Researcher: A phenylalanine on a loop is the landmark of this site. The target is a DUF1566 domain-containing protein from Uliginosibacterium sp.

Target sequence: MQSRWLVLLALIAGIGAHPAFASRYVPSADGTEVTDAQTGLIWRRCTEGMVWDGQTCTGTPLNIVHSSAEALAKREAKASKKAWRLPSIKELKSLQVPDRPGELVEPAAFPGTPEMWFWSVFIDKPGVIDAFNLYFGYHTAKLGDGRDNPYGAVRLVRSGHPTRAKRK

Starting minibinder: MKVTIPVPEPLDEDLDFDIEDLEAISDDGIPFDVYAKRDGDNVIFIIEAYDEDDDLLTTVAPTYPISEVLGRDITVELDD

In silico complex, binder last:
């Protein structure tokens, strides 16, 4: 009786109810994914091209064209059977830490995140505007696109609920 | 569906302002995230519409001359 009640309350309270600056970001058991309790999103912990070594993200982040970023997301989704995708602009902006100059993401959750243009899923009028990206750097995120910033880094994301088939 | 964007006057030269959910509203009262990006003498309004499961449903990026939108409410029709 006590253990079932305490487990239920602890799981609910520990995950969603007690924000005391504690764990907005909850690492997976193997440390390779991070659940954002604020948004319900699940992020790949390391910028793509880097590897989680048990303590931090190591290696060189990819700096690739948007079509390669889309292909990477599709390959990772197929290989893992998880709905990995490129993030929306809103989702990328949600990682911002506005009161910490020089760091746009929480470093305990996303160690080794480079100051680079990060690709979004949003592409408009190829050859006119191209795909949108977000710079994570000093003081502010900047909105850009592939006309001026044709290469970018990738942080894959998935929803914390089953994605449904597109009906269109 | 229509989304109304109250455009501030003046626009910052960077145009990297966040338009919070309260700054753009659909014709049925649903807040929208809208981002503005300057493109020469034009502004691109970037609109990401989400479904009830918070999955991205559609994106549009209409472009307007800056001189035509300053201090006005701009209505954008999304696909119905």
């Amino acid at each position: 009786m006590q253990s079932r009640w305490l487990v239920l309350l602890a799981l609910i309270a520990g995950i969603g109810a007690h924000p005391a600056f504690a764990s907005r970001y909850v690492p997976s058991a193997d440390g390779t994914e991070v659940t954002d309790a604020q948004t319900g999103l699940i992020w790949r912990r390391c910028t793509e091209g880097m590897v989680w070594d048990g303590q931090t993200c190591t290696g060189t982040p990819l700096n690739i064209v948007h079509s390669s970023a889309e292909a990477l997301a599709k390959r990772e989704a197929k290989a893992s059977k998880k709905a990995w995708r490129l993030p929306s602009i809103k989702e990328l902006k949600s990682l911002q830490v506005p009161d910490r100059p020089g760091e746009l993401v929480e470093p305990a959750a996303f160690p080794g995140t480079p100051e680079m243009w990060f690709w979004s899923v949003f592409i408009d009028k190829p050859g006119v505007i191209d795909a949108f990206n977000l710079y994570f750097g000093y003081h502010t995120a900047k909105l850009g696109d592939g006309r001026d910033n044709p290469y970018g880094a990738v942080r894959l994301v998935r929803s914390g609920h089953p994605t449904r088939a597109k009906r269109k | 569906m229509k989304v109304t964007i109250p455009v501030p006057e003046p626009l910052d030269e960077d145009l990297d302002f966040d338009i919070e959910d309260l700054e753009a509203i659909s014709d049925d009262g649903i807040p929208f995230d809208v981002y503005a990006k300057r493109d020469g003498d034009n502004v691109i309004f970037i609109i990401e519409a989400y479904d009830e499961d918070d999955d991205l449903l559609t994106t549009v990026a209409p472009t307007y001359p800056i001189s035509e939108v300053l201090g006005r409410d701009i209505t954008v029709e999304l696909d119905d």

How does the pair fit together?

Modeller: Every structure and binding outcome here is a prediction from a modelled interface, not a measurement. That phenylalanine, Phe122, forms a hydrophobic patch with Ile89, Phe132 and Leu143. The binder lays its strands across it, while acidic side chains reach the target's Lys90, Arg147 and Arg164. Residues numbered up to 80 in our discussion are the binder's, and higher ones are the target's.

Researcher: Take V3A+P31E+D53M. Val3 and Pro31 sit in strands with no steady target contact. Asp53, in a loop, salt-bridges Arg164 and hydrogen-bonds to His161 through its backbone.

Modeller: Predicted affinity rises sharply, and this variant becomes the parent, the best design so far, on which further mutations are made. Glu31 gains a salt bridge to Lys90, though Tyr35 stops touching that lysine. Met53 gives up the Arg164 bridge but keeps the backbone bond and rests against His161. Ala3 makes no steady contact. The added charge pair or the added packing could each be responsible.

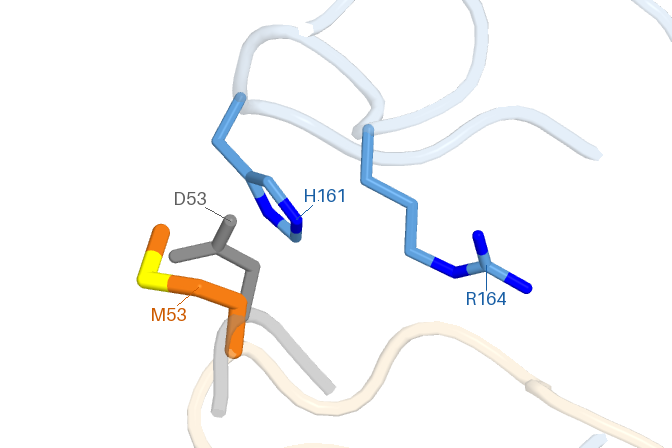
D53M beside His161 and Arg164, with the old side chain gray, the new one orange and target residues blue. The close-ups each come from a single predicted structure, whose polar contacts are dashed; the text counts only contacts that most of the models share.

Researcher: What about D21S+K37E+T59A? Loop residue Asp21 pairs with Lys93, and Thr59 lies against Phe122. Lys37, on the second strand, touches Leu143 and Gly144 and bridges Asp145 and Asp148, with the like-charged Arg147 nearby.

Modeller: Predicted affinity falls steeply, and no reliable binding arrangement emerges. Putting glutamate beside those aspartates plausibly turns attraction into repulsion, although the other mutations may contribute.

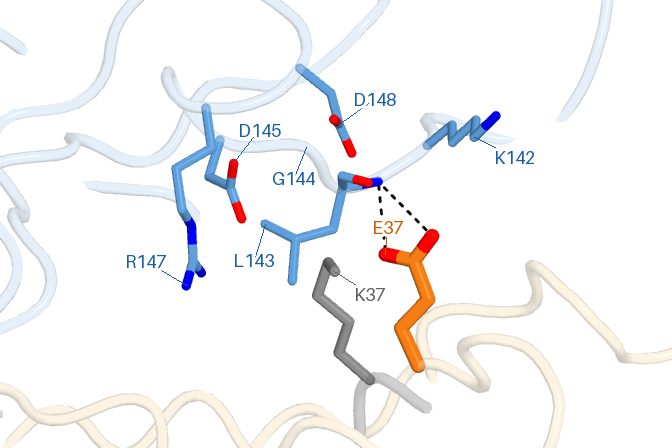
K37E with the target stretch from Lys142 to Asp148.

Researcher: And I44L+I46T+V60A? Ile46, on the third strand, packs against Phe122, Phe132 and Leu143. Ile44 only grazes Phe132 and Arg147, and Val60 grazes Phe122.

Modeller: There is a large fall in predicted affinity, with no dependable placement of the binder. Threonine is smaller and more polar than isoleucine, so it probably covers the hydrophobic patch poorly, but its effect is not isolated.

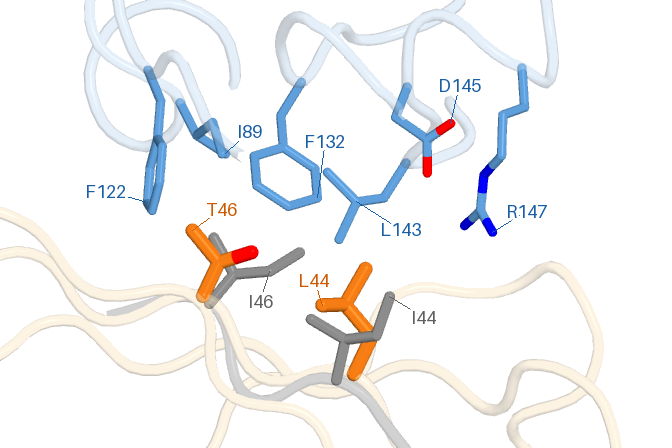
I46T and I44L, laid onto the parent's pose, near Ile89, Phe122, Phe132 and Leu143.

Researcher: Suppose the same Ile46, over that patch, changes alone, as I46L.

Modeller: Predicted affinity rises, and Leu46 is carried forward. It keeps Phe122 and Phe132 and reaches Ile89 in place of Leu143. Nearby, Glu48 shifts its packing from Phe122 to Ser88, Leu56 meets Ile123, and Thr59 hydrogen-bonds to the Ile123 backbone. Leucine is the same size but branches farther from the backbone, which may let the neighbouring strands settle better.

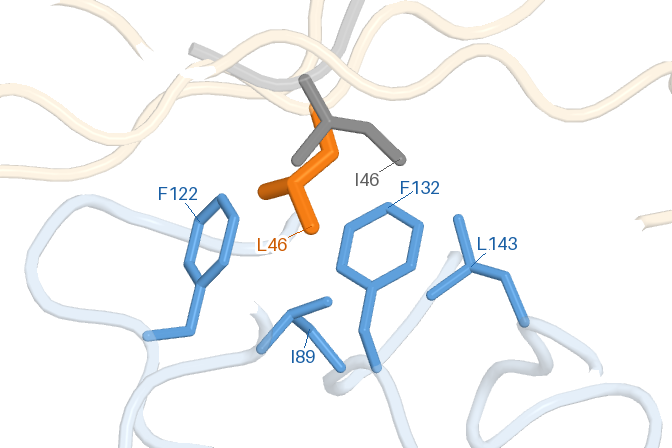
I46L among Ile89, Phe122, Phe132 and Leu143.

Researcher: How about V60I? Val60, on the fourth strand, now rests on Asp124.

Modeller: Predicted affinity holds about level, so the parent stays. Ile60 merely brushes Phe122, suggesting that the extra carbon finds little to fill.

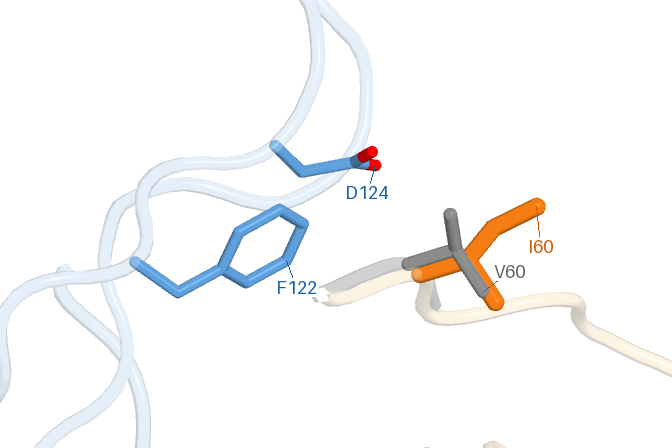
V60I near Phe122 and Asp124.

Researcher: Consider D18S+D21K+Y35F. Asp18 skims Ala141 from a loop, Asp21 bridges Lys93, and Tyr35, on the second strand, packs against Ile89 and Lys93.

Modeller: These leave predicted affinity essentially unchanged and are not kept. Ser18 still skims Ala141, Lys21 has no steady partner, and Phe35 lies against Ile89 and Lys90. Ile19 picks up Lys142, and Asp55 picks up Thr163. The Asp21 bridge and the Tyr35 hydroxyl both look dispensable, unless gains mask their loss.

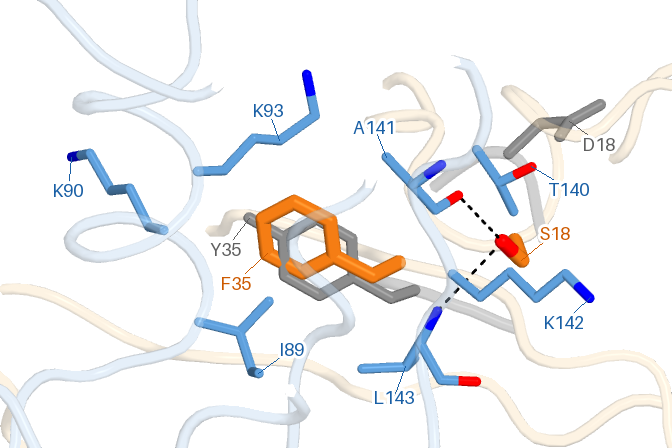
Y35F and D18S with Ile89, Lys90, Lys93 and Ala141.

Researcher: What does L46Y do, with Leu46 touching Ile89, Phe122 and Phe132?

Modeller: Predicted affinity falls a long way. The binder shifts, and Tyr46 retains Ile89 and Phe122 but loses Phe132. Glu48 returns to Phe122, while Leu56 leaves Ile123 and Ala61 leaves Phe132. The larger ring with its polar tip probably fits badly where a compact aliphatic side chain sits comfortably.

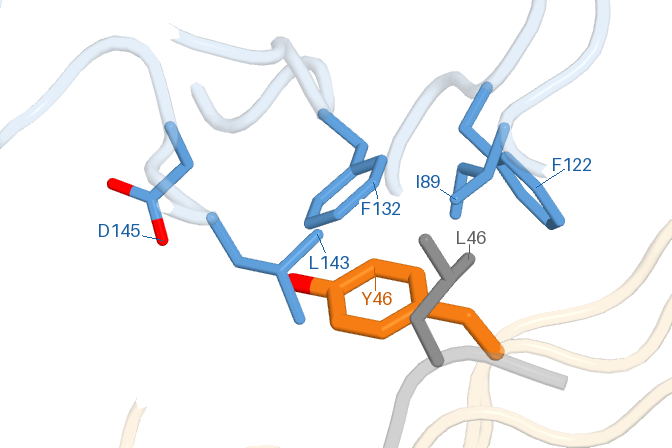
L46Y with Ile89, Phe122, Phe132, Leu143 and Asp145.

Researcher: Then E48K+D51T+A61L? Glu48, on the third strand, packs against Ser88 and Ile89 and hydrogen-bonds to the backbone of Ile89 and Lys90. In the loops, Asp51 grazes Arg164, and Ala61 nestles against Phe122 and Phe132.

Modeller: The result is a steep fall in predicted affinity and no convincing complex. A carboxylate can accept hydrogen bonds from backbone NH groups, whereas lysine cannot, and it would bring positive charge toward Lys90. Leu61 might also crowd the phenylalanines.

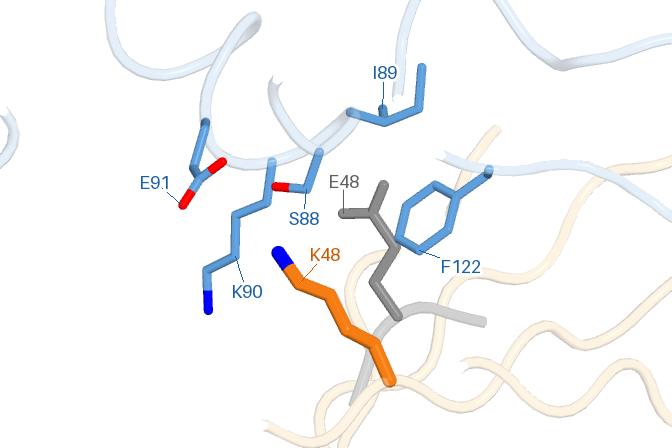
E48K beside Ser88, Ile89, Lys90 and Glu91.

Researcher: E31I+D39E+E48D keeps an acid where Glu48 meets that backbone. On the second strand, Glu31 now only grazes Lys90, and Asp39 bridges Arg147.

Modeller: Predicted affinity again falls heavily, and the binder finds no trustworthy position. Aspartate may be too short to reach the backbone, which would make length as important as charge. The other two mutations prevent a firm assignment.

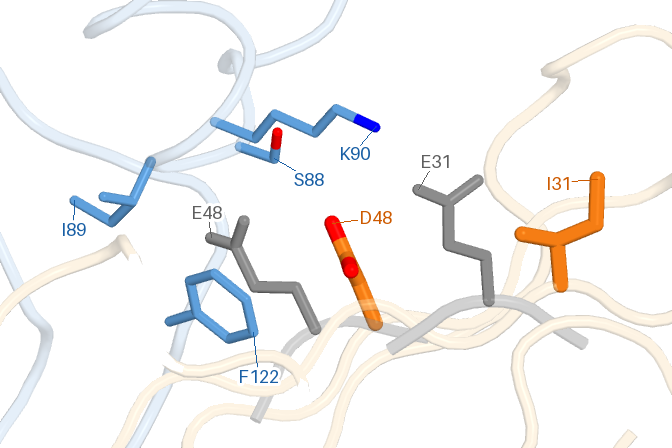
E48D and E31I near Ser88, Ile89, Lys90 and Phe122.

Researcher: What of E48Y+L56Q+V60E? Besides the Glu48 backbone bonds, this involves the loop residue Leu56, against Ile123, and Val60, against Asp124.

Modeller: No credible binding mode remains, and predicted affinity falls far below the parent's. Each mutation is suspect: tyrosine removes the carboxylate, glutamine makes a greasy contact polar, and Glu60 could repel Asp124.

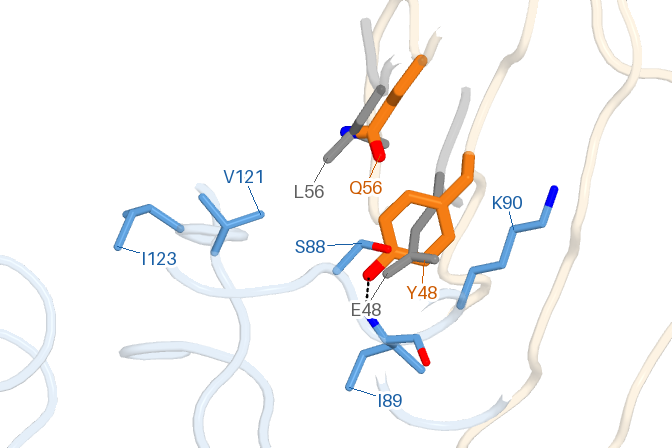
E48Y and L56Q with Ser88, Ile89, Lys90, Val121 and Ile123.

Researcher: Now E9D+D21G+D54E, all in loops. Glu9 and Asp54 have no steady target contact, and Asp21 bridges Lys93.

Modeller: Predicted affinity rises, making this the new parent. Asp9 and Gly21 have no steady partners, and Glu54 just brushes Lys90. Elsewhere, Asp16 forms a backbone-to-backbone hydrogen bond with Leu143, and the Ile19 backbone bonds to Lys93. Glycine's flexibility may let that loop settle against the target, though no variant tests it alone.

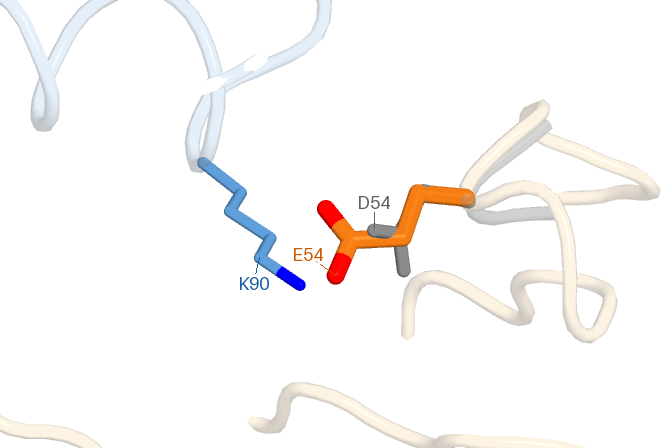
D54E near Lys90.

Researcher: And L56Q by itself? In this parent, Leu56 only lightly touches Ser88 and Val121.

Modeller: Predicted affinity falls sharply. Gln56 makes no steady contact, and the binder moves. Glu20 gains a bridge to Lys93 and Thr59 meets Ile123, but the Asp16 and Ile19 backbone bonds and the Glu31 bridge disappear. Leucine's light contacts hardly explain so large an effect, so it may be supporting the binder's own shape. This mutation could also account for the earlier fall with E48Y+L56Q+V60E.

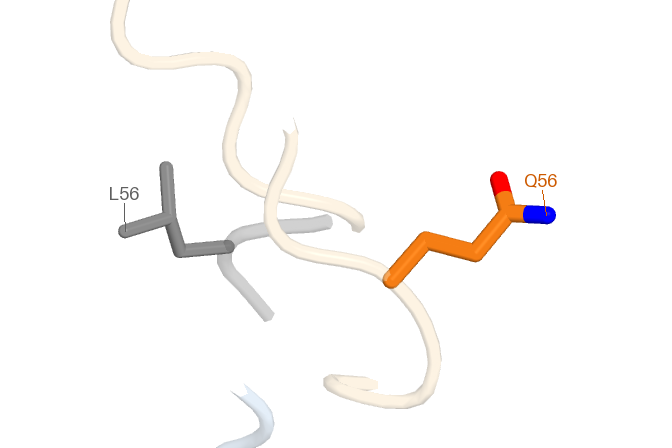
L56Q, with the parent laid onto the variant's pose and no target residue close enough to draw.

Researcher: How does D16N+F17L+Y50D fare? Asp16 touches Lys142 and bonds to the Leu143 backbone, and Phe17 lies on Thr140 and Lys142. Tyr50, on the third strand, hydrogen-bonds to Ser88 and packs against Lys90.

Modeller: It brings a large fall in predicted affinity and a shifted binder. Asn16 packs on Ala141 and bonds to its backbone, Leu17 loses steady contact, and Asp50 only grazes Arg164. Leu46 gains Leu143, but the Ile19 bond and Glu31 bridge go. Removing both aromatic rings probably costs packing at separate parts of the site.

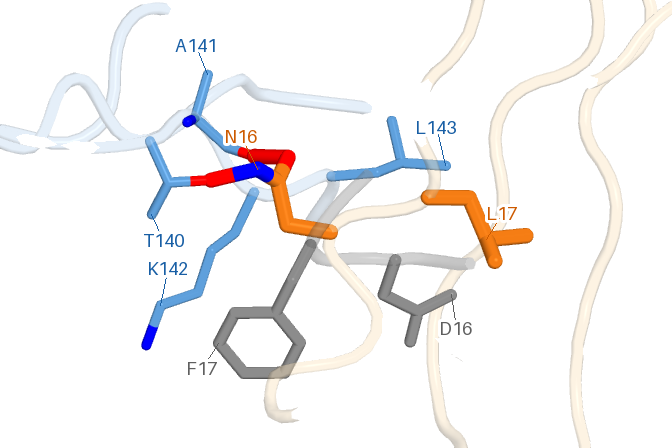
D16N and F17L beside Thr140, Ala141, Lys142 and Leu143.

Researcher: Take E48L+Y50H+D55Y. Glu48 and Tyr50 hold the stretch from Ser88 to Lys90, while Asp55, in a loop, skims Ser159 and His161.

Modeller: Predicted affinity falls markedly, with no well-defined complex. Leucine cannot make the glutamate's hydrogen bonds, and histidine may not reach Ser88 as tyrosine does. Either loss could matter, as could the bulk of Tyr55.

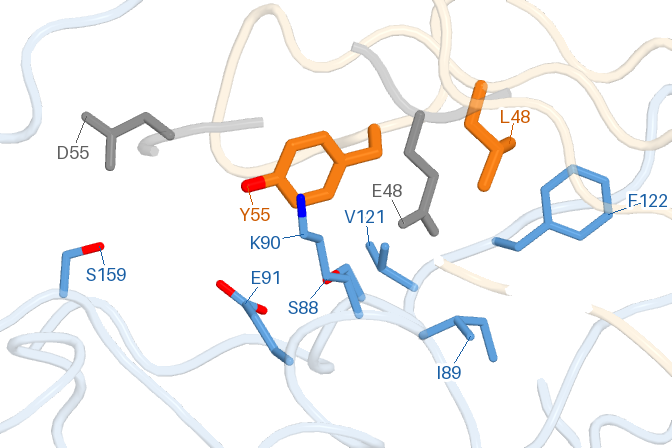
E48L and D55Y with Ser88, Ile89, Lys90 and Ser159.

Researcher: And F17L+E20Q+L46T? Phe17 rests on Thr140 and Lys142, Glu20 grazes Lys93, and Leu46 covers Ile89, Phe122 and Phe132.

Modeller: Here predicted affinity falls steeply, and the binder's placement is uncertain. Thr46 and Leu17 have each appeared in another variant with a large fall, which fits a need for hydrophobic coverage at these positions, though neither is tested alone.

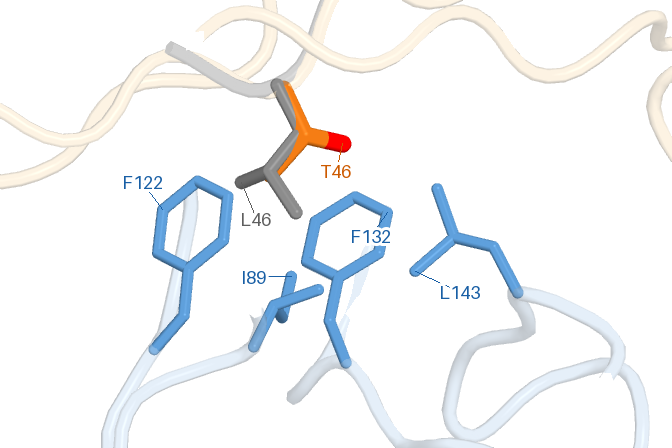
L46T among Ile89, Phe122, Phe132 and Leu143.

Researcher: Which design comes out best overall?

Modeller: The one carrying V3A+E9D+D21G+P31E+I46L+D53M+D54E. Its interface is confidently modelled, and its predicted affinity is far above the starting design's.

Its sequence: MKATIPVPDPLDEDLDFDIEGLEAISDDGIEFDVYAKRDGDNVIFLIEAYDEMEDLLTTVAPTYPISEVLGRDITVELDD

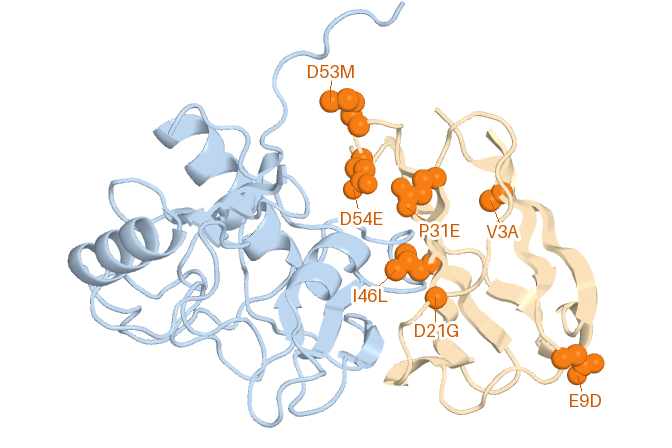
The whole final complex, with the target pale blue, the binder pale orange and side chains that differ from the start as orange spheres.

Researcher: So what does this target want from a binder?

Modeller: The predictions favor a compact hydrophobic side chain at position 46 over Ile89, Phe122 and Phe132, with leucine ahead of isoleucine and tyrosine far behind. They also favor leucine over glutamine at 56. Those preferences rest on single mutations.

The combined mutations give less certain guidance. They favor glutamate at 48 against the backbone of Ile89 and Lys90, aromatic rings at 17 and 50, lysine at 37 facing Asp145, and a small alanine at 61. Around these, the best model has acids at 31, 33, 39 and 52 pairing with Lys90, Arg147 and Arg164, Met53 on His161, and a glycine-containing loop making backbone bonds to Leu143 and Lys93. Phenylalanine at 35 and isoleucine at 60 appear tolerated. The predictions argue against polar or bulky residues at 46, an acid facing Asp145, and replacing Glu48, even with aspartate.